# Side-chain swaps in a nanobody against a bacterial antitoxin

A phenylalanine on a helix, with a tryptophan beside it and several glutamates nearby, marked the site on the target, the antitoxin component of a bacterial toxin-antitoxin system.

Target sequence: MNGGHITPVHPGEVLKDELEETGISQPALAKHIGVLPEIISEICRGRQGINPEMAVRLSRALGGTPQFWLNLQNNWELSQLSYDNFDNIKRIAA

Starting nanobody (VHH) sequence: QVQLQESGGGLVQPGGSLRLSCAASGFTFSKSAMSWVRQAPGEGREWVSYISSSGDHTYYARSVKGRFTIARDNVKNTLYLLMDSLKSDDTAVYYCARERYSVRSGLVTIHWGQGTQVTVSS

The two are predicted to dock like this:
Amino acid sequence: MNGGHITPVHPGEVLKDELEETGISQPALAKHIGVLPEIISEICRGRQGINPEMAVRLSRALGGTPQFWLNLQNNWELSQLSYDNFDNIKRIAA
Amino acid sequence: QVQLQESGGGLVQPGGSLRLSCAASGFTFSKSAMSWVRQAPGEGREWVSYISSSGDHTYYARSVKGRFTIARDNVKNTLYLLMDSLKSDDTAVYYCARERYSVRSGLVTIHWGQGTQVTVSS
């Protein structure tokens, strides 16, 4: 049972689950980290990503590292690309 | 003790349909996001679909988008995968999975069912 395979989940799903588990409301988090409440709401709805500044703010408030959030964001963004758009890019010859 | 039991697999013709079910127990199903993952013969596991705890967000692998539908019934603690327009490439053992992320540690815990076989053959 070994999957080296990571489910490409939007980082907002992870944030939403964390807030529910700890009992912290989205407005309370927004106030605590100094951002508008709609920013947290849009992230949790999957409509907005987590940039480096937000990753730092979240890691300060919730623990862990900014890299945790950024890795989720990168994995999500990669999963949303159509790699067919890039088939014409060839490996650079040595 | 997290327990996940898949059912509903079988032999089906190309272009056919199946509905997979996953009965869940040992955790609060309605507060857990869930996934379907499949494993074709001789290959690694491939993520298929994801559904949020409330069911309001769903995501699909590109290979199945538009053909498969993930759903959940939080009263019956059951996860579903509705598979339409099946192709031979969809032949695999299908697992339901519960993935949990720890923000503080950065670790993920994955619980799997035993799987249900889907075979698409003419």

All structures and outcomes described here were computed, and none was checked by experiment. Residues are numbered sequentially along each chain, not by an antibody scheme.

In the starting model, the binder's CDR3 lay against target V14, F68 and W69, its CDR2 reached target V9 and E13, and its framework W47 rested on target H5, T7 and P8. Each mutant was made from and compared with the best design so far, called the reference.

## 1. S52N/E99I/G106S

Binder S52 in CDR2 only grazed target E13. In CDR3, E99 hydrogen-bonded to target T7 and G106 brushed target F68. Predicted affinity was higher, and the mutant became the reference. N52 hydrogen-bonded to E13, I99 packed against T7, and S106 rested on F68 while bonding to the backbone and side chain of target T65. The pose shifted, and binder R100 lost its salt bridge to target E21. The new hydrogen bonds probably outweighed the losses, although this comparison could not separate the three swaps.

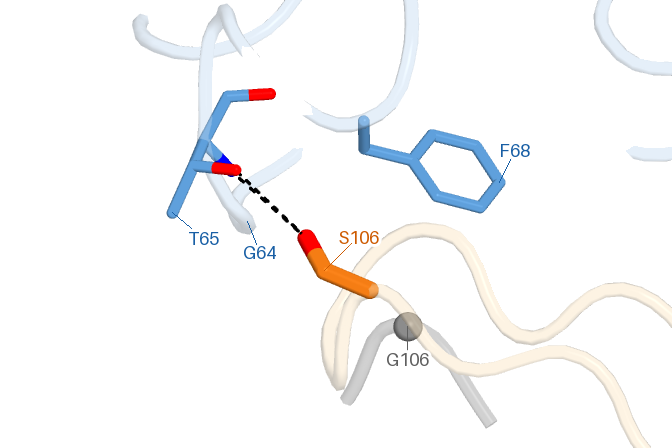
G106S is shown with target G64, T65 and F68, the old residue in gray, the new in orange and the target in blue. Here and below, any dashes link polar atoms that lie close in one sampled model; only those that persist from model to model count as bonds in the text.

## 2. H57N

H57 in CDR2 hydrogen-bonded to target E13 and lay against target E13 and R45. The calculation rated the swap about equal, so the reference stayed. N57 kept the hydrogen bond without the packing, suggesting that the packing added little.

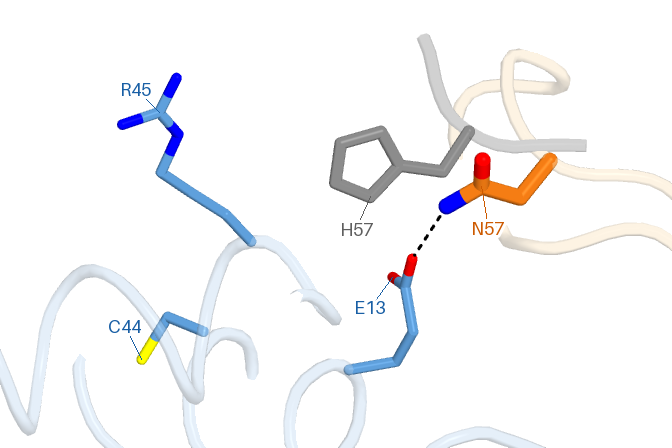
H57N is shown with target E13, C44 and R45.

## 3. Y50W/H57D/Y101E

Y50 in CDR2 touched target V9 and E13, H57 bonded to that same glutamate, and Y101 in CDR3 covered target V9, V14, F68 and L72. The mutant was strongly disfavored by the calculation, and no reliable pose emerged. Plausibly D57 repelled E13 and E101 brought a charge onto a nonpolar patch, though the bulk of W50 may also have mattered.

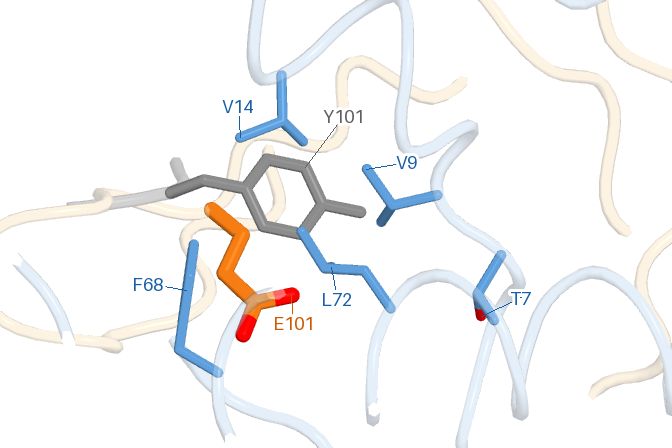
Y101E is shown with target V9, V14, F68 and L72.

## 4. S106P

Binder S106 made two hydrogen bonds to target T65 and leaned on target F68. With proline there, predicted affinity was lower. P106 had no lasting contact, and the pose moved, pulling binder I99 off target T7 while binder R100 paired with target D17. Proline has neither a hydroxyl nor a backbone NH to donate, and its ring may also have bent the loop.

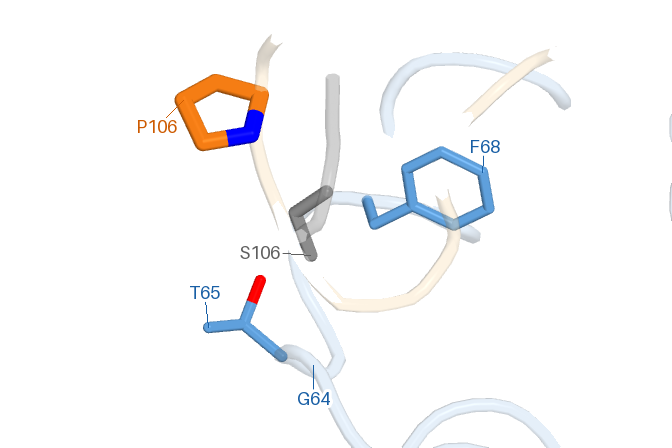
S106P is shown with target G64, T65 and F68.

## 5. Y101M/S102M/V103L

Within CDR3, Y101 covered the target's nonpolar patch, S102 skimmed target F68, and V103 nestled against target E18, F68 and W69. This combination was far inferior by the score. L103 kept those neighbors and added a backbone hydrogen bond to target G64, M101 lay on target I6 and F68, and M102 found no stable partner. In the shifted pose, binder S106 lost F68 and its bond to the backbone of target T65. The larger leucine may have displaced the loop, but its effect was not isolated.

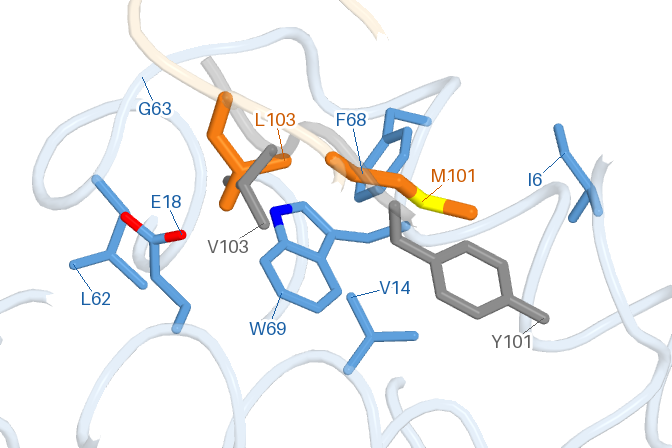
V103L and Y101M are shown with target I6, E18, F68 and W69.

## 6. L107P

L107 in CDR3 made only glancing contact with target F68. The calculation disfavored the swap. P107 had no steady partner, and in the altered pose binder S106 lost its bond to the backbone of target T65. A new salt bridge from binder R104 to target E18 did not compensate. Since leucine had touched so little, proline probably acted through loop shape.

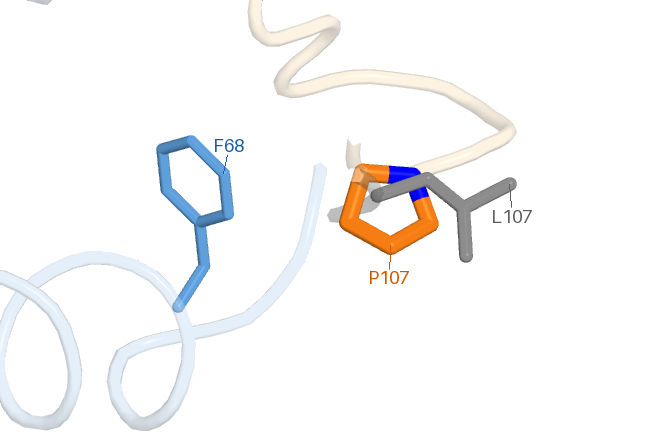
L107P is shown with target F68.

## 7. Y50F

The ring of binder Y50 sat against target V9 and E13. Removing its hydroxyl gave higher predicted affinity, and F50 was carried into the new reference. It touched the same two residues, so the contacts did not explain the gain. One possibility is that the hydroxyl had been partly buried without a good hydrogen-bond partner.

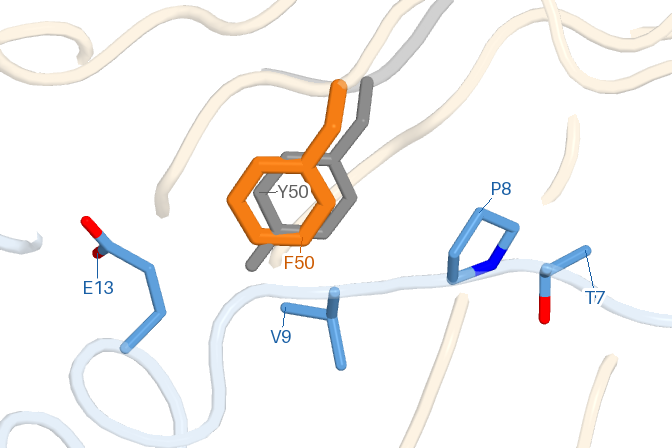
Y50F is shown with target T7, P8, V9 and E13.

## 8. S30R/Y101F/S106G

S30 in CDR1 had no consistent target contact. Binder Y101 now lay on target V9 and V14, and S106 bonded to target T65. By the score, the mutant was inferior. R30 remained unengaged, F101 kept only V14, and G106 merely grazed target F68. The pose shifted, taking binder I110 and W112 off target T7. Loss of the serine's hydrogen bonds was a likely contributor.

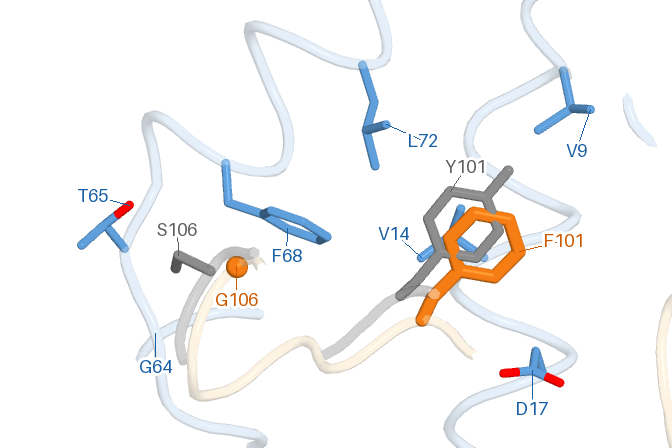
Y101F and S106G are shown with target V9, V14, T65 and F68.

## 9. H57R/Y101L/V103H

Binder H57 contacted target E13, K16 and R45, Y101 met target V9 and V14, and V103 met target E18, F68 and W69. Predicted affinity was much lower, and the binder could not be placed with confidence. Arginine may have been repelled by K16 and R45, and histidine may have been too large and polar for the valine's niche.

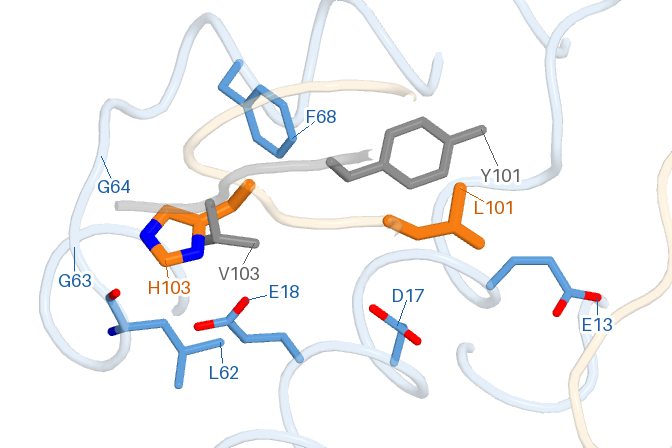
V103H and Y101L are shown with target D17, E18, L62 and F68.

## 10. H57N/S106G/L107A

Binder H57 bonded to target E13, S106 bonded to target T65, and L107 brushed target F68. The three swaps together were disfavored by the calculation. N57 preserved the E13 bond, G106 lost both T65 bonds, and A107 had no regular contact. Because H57N had been neutral in an earlier background, the CDR3 swaps were the likelier cause.

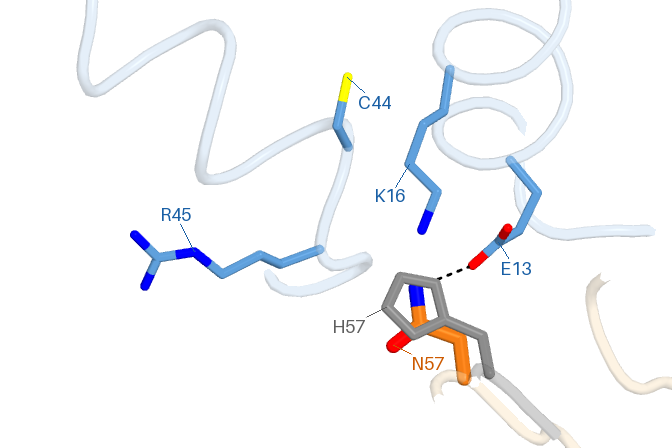
H57N is shown with target E13, K16 and R45.

## 11. S106R

The small binder S106 sat against target F68, hydrogen-bonded to target T65. Arginine in its place was far inferior by the score. R106 spread over target G64, T65 and F68 but made neither bond, and a new hydrogen bond from binder Y101 to target D17 did not offset this. The position apparently suited a short hydrogen-bonding group much better than a long, charged chain.

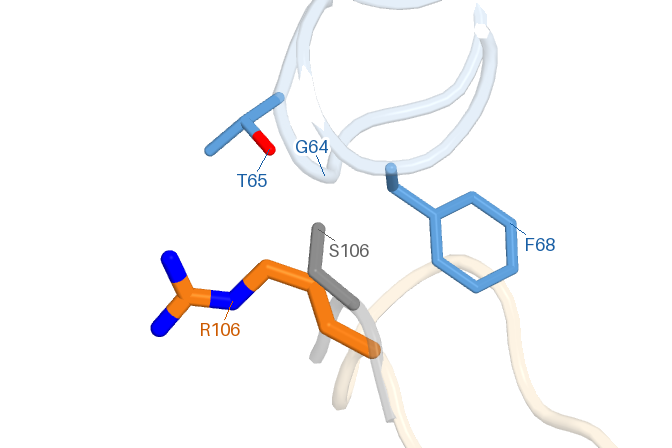
S106R is shown with target G64, T65 and F68.

## 12. F50M/R104G/L107T

Binder F50 rested on target V9 and E13, R104 in CDR3 bonded backbone to backbone with target G64, and L107 skimmed target F68. The mutant had lower predicted affinity. G104 and T107 kept the old contacts, whereas M50 traded E13 for target T7. The pose moved, and binder D56 lost a salt bridge to target K16. Removing the ring may have loosened CDR2, or glycine may have made CDR3 too flexible.

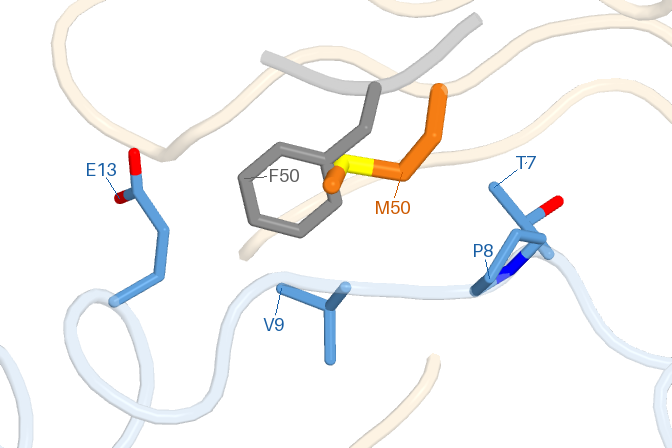
F50M is shown with target T7, V9 and E13.

## 13. V103T

Binder V103 was tucked against target E18, F68 and W69. Exchanging one methyl group for a hydroxyl was strongly disfavored by the calculation. T103 kept all three neighbors and even hydrogen-bonded to E18, so its own contacts did not account for the drop. Elsewhere some packing rearranged, with binder W47 leaving target W76 and binder Y101 leaving target V9. As the two side chains are nearly the same shape, the cost of burying a hydroxyl beside aromatic rings was the likely reason.

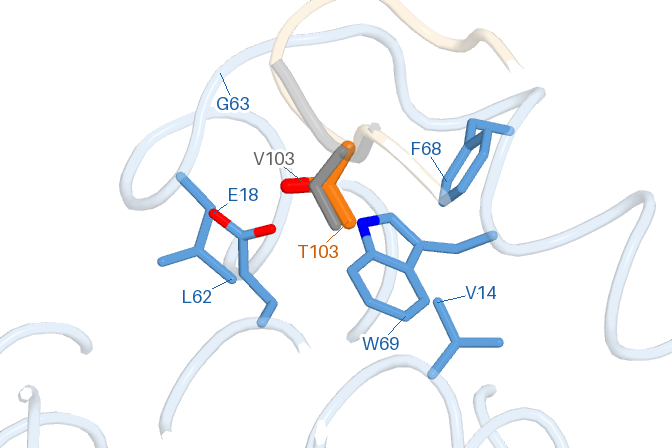
V103T is shown with target E18, F68 and W69.

## 14. A33I/Y101N/V103G

A33 in CDR1 had no persistent target contact, while binder Y101 and V103 together covered target V9, V14, E18, F68 and W69. Predicted affinity fell far below that of the reference, and no trustworthy pose was found. Asparagine and glycine presumably removed much of the nonpolar surface of CDR3, though crowding by I33 could not be excluded.

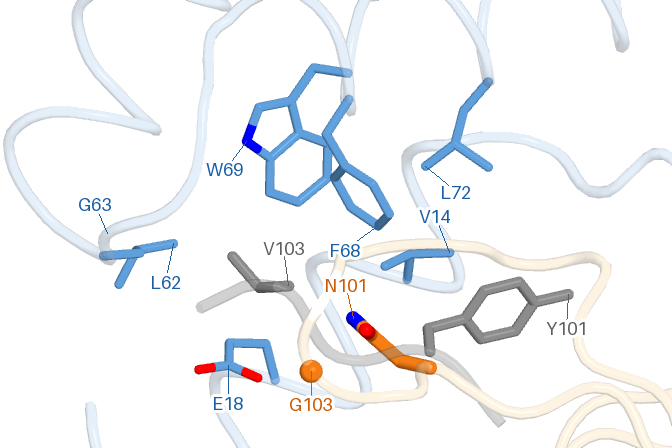
Y101N and V103G are laid onto the reference pose, with target V14, F68, W69 and L72.

## 15. S106G

Binder S106 engaged target T65 and F68, and this swap restored the starting glycine. The mutant was inferior by the score. G106 lost both hydrogen bonds and scarcely reached F68, and binder I110 and W112 came away from target T7. This single swap supported a role for serine in the gain of mutant 1, and for its removal in the losses of mutants 8 and 10.

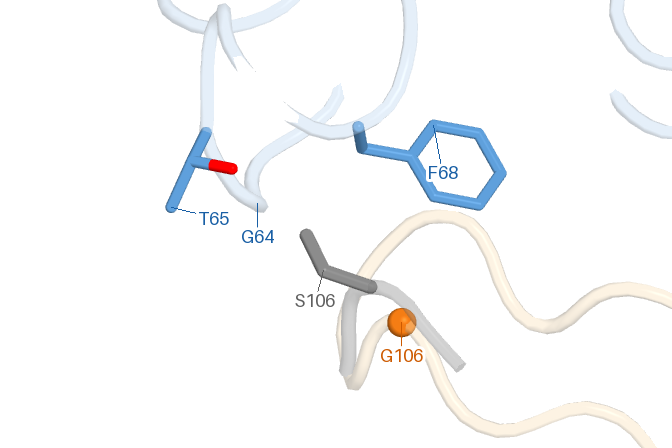
S106G is shown with target G64, T65 and F68.

## 16. Y101V/L107Y/V108M

In CDR3, Y101 lay on target V9 and V14, while L107 and V108 only brushed target F68. The calculation favored this mutant, which became the reference. V101 packed against V14 and F68, Y107 still only grazed F68, and M108 lightly touched target T7, V9 and L72. Binder I99 now also reached V9. A compact valine may have let neighboring nonpolar side chains settle onto the patch, but no swap could be credited alone.

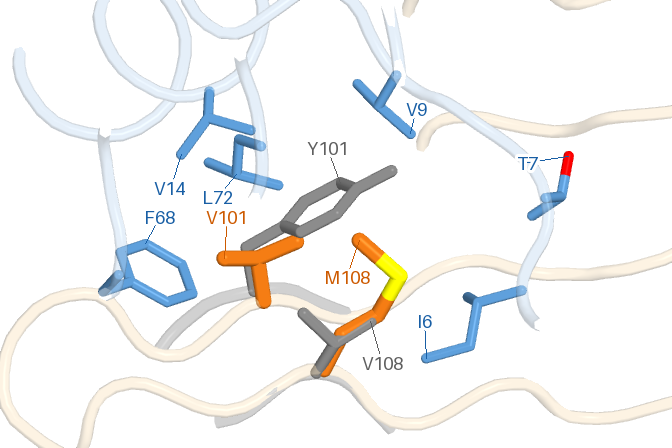
Y101V and V108M are shown with target T7, V9, V14, F68 and L72.

## The final design and the target's preferences

Mutant 16 was the best overall, with much higher predicted affinity than the start. It carried Y50F/S52N/E99I/Y101V/G106S/L107Y/V108M.

Final sequence: QVQLQESGGGLVQPGGSLRLSCAASGFTFSKSAMSWVRQAPGEGREWVSFINSSGDHTYYARSVKGRFTIARDNVKNTLYLLMDSLKSDDTAVYYCARIRVSVRSSYMTIHWGQGTQVTVSS

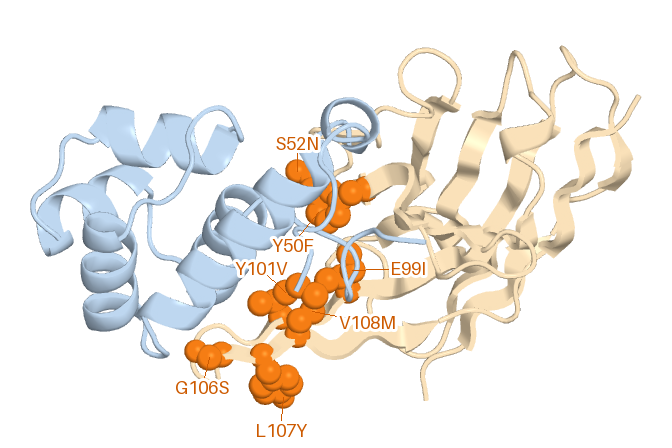
The final complex is shown with the target in pale blue, the binder in pale orange and side chains differing from the start as orange spheres.

The predictions favored a nonpolar CDR3 surface with hydrogen bonds at its edge. The clearest preferences were valine at binder position 103, against target E18 and W69, and serine at 106, bonded to target T65 beside F68. Binder I99 and V101 covered target T7, V9, V14 and F68, although each arrived with other swaps.

In CDR2, the predictions favored phenylalanine over tyrosine at 50. Binder N52, H57 and Y59 supplied hydrogen bonds to target E13, with asparagine also tolerated at 57, and binder D56 paired with target K16. Framework W47 added packing against target P8, W76 and S79.

The calculation argued against a polar side chain at 103, glycine or arginine at 106, and proline at 106 or 107. Charged or amide residues at 101, acidic or strongly basic ones at 57, and size changes at 103 also fared poorly, but were seen only in combinations. An added hydrogen bond or salt bridge did not by itself ensure higher predicted affinity.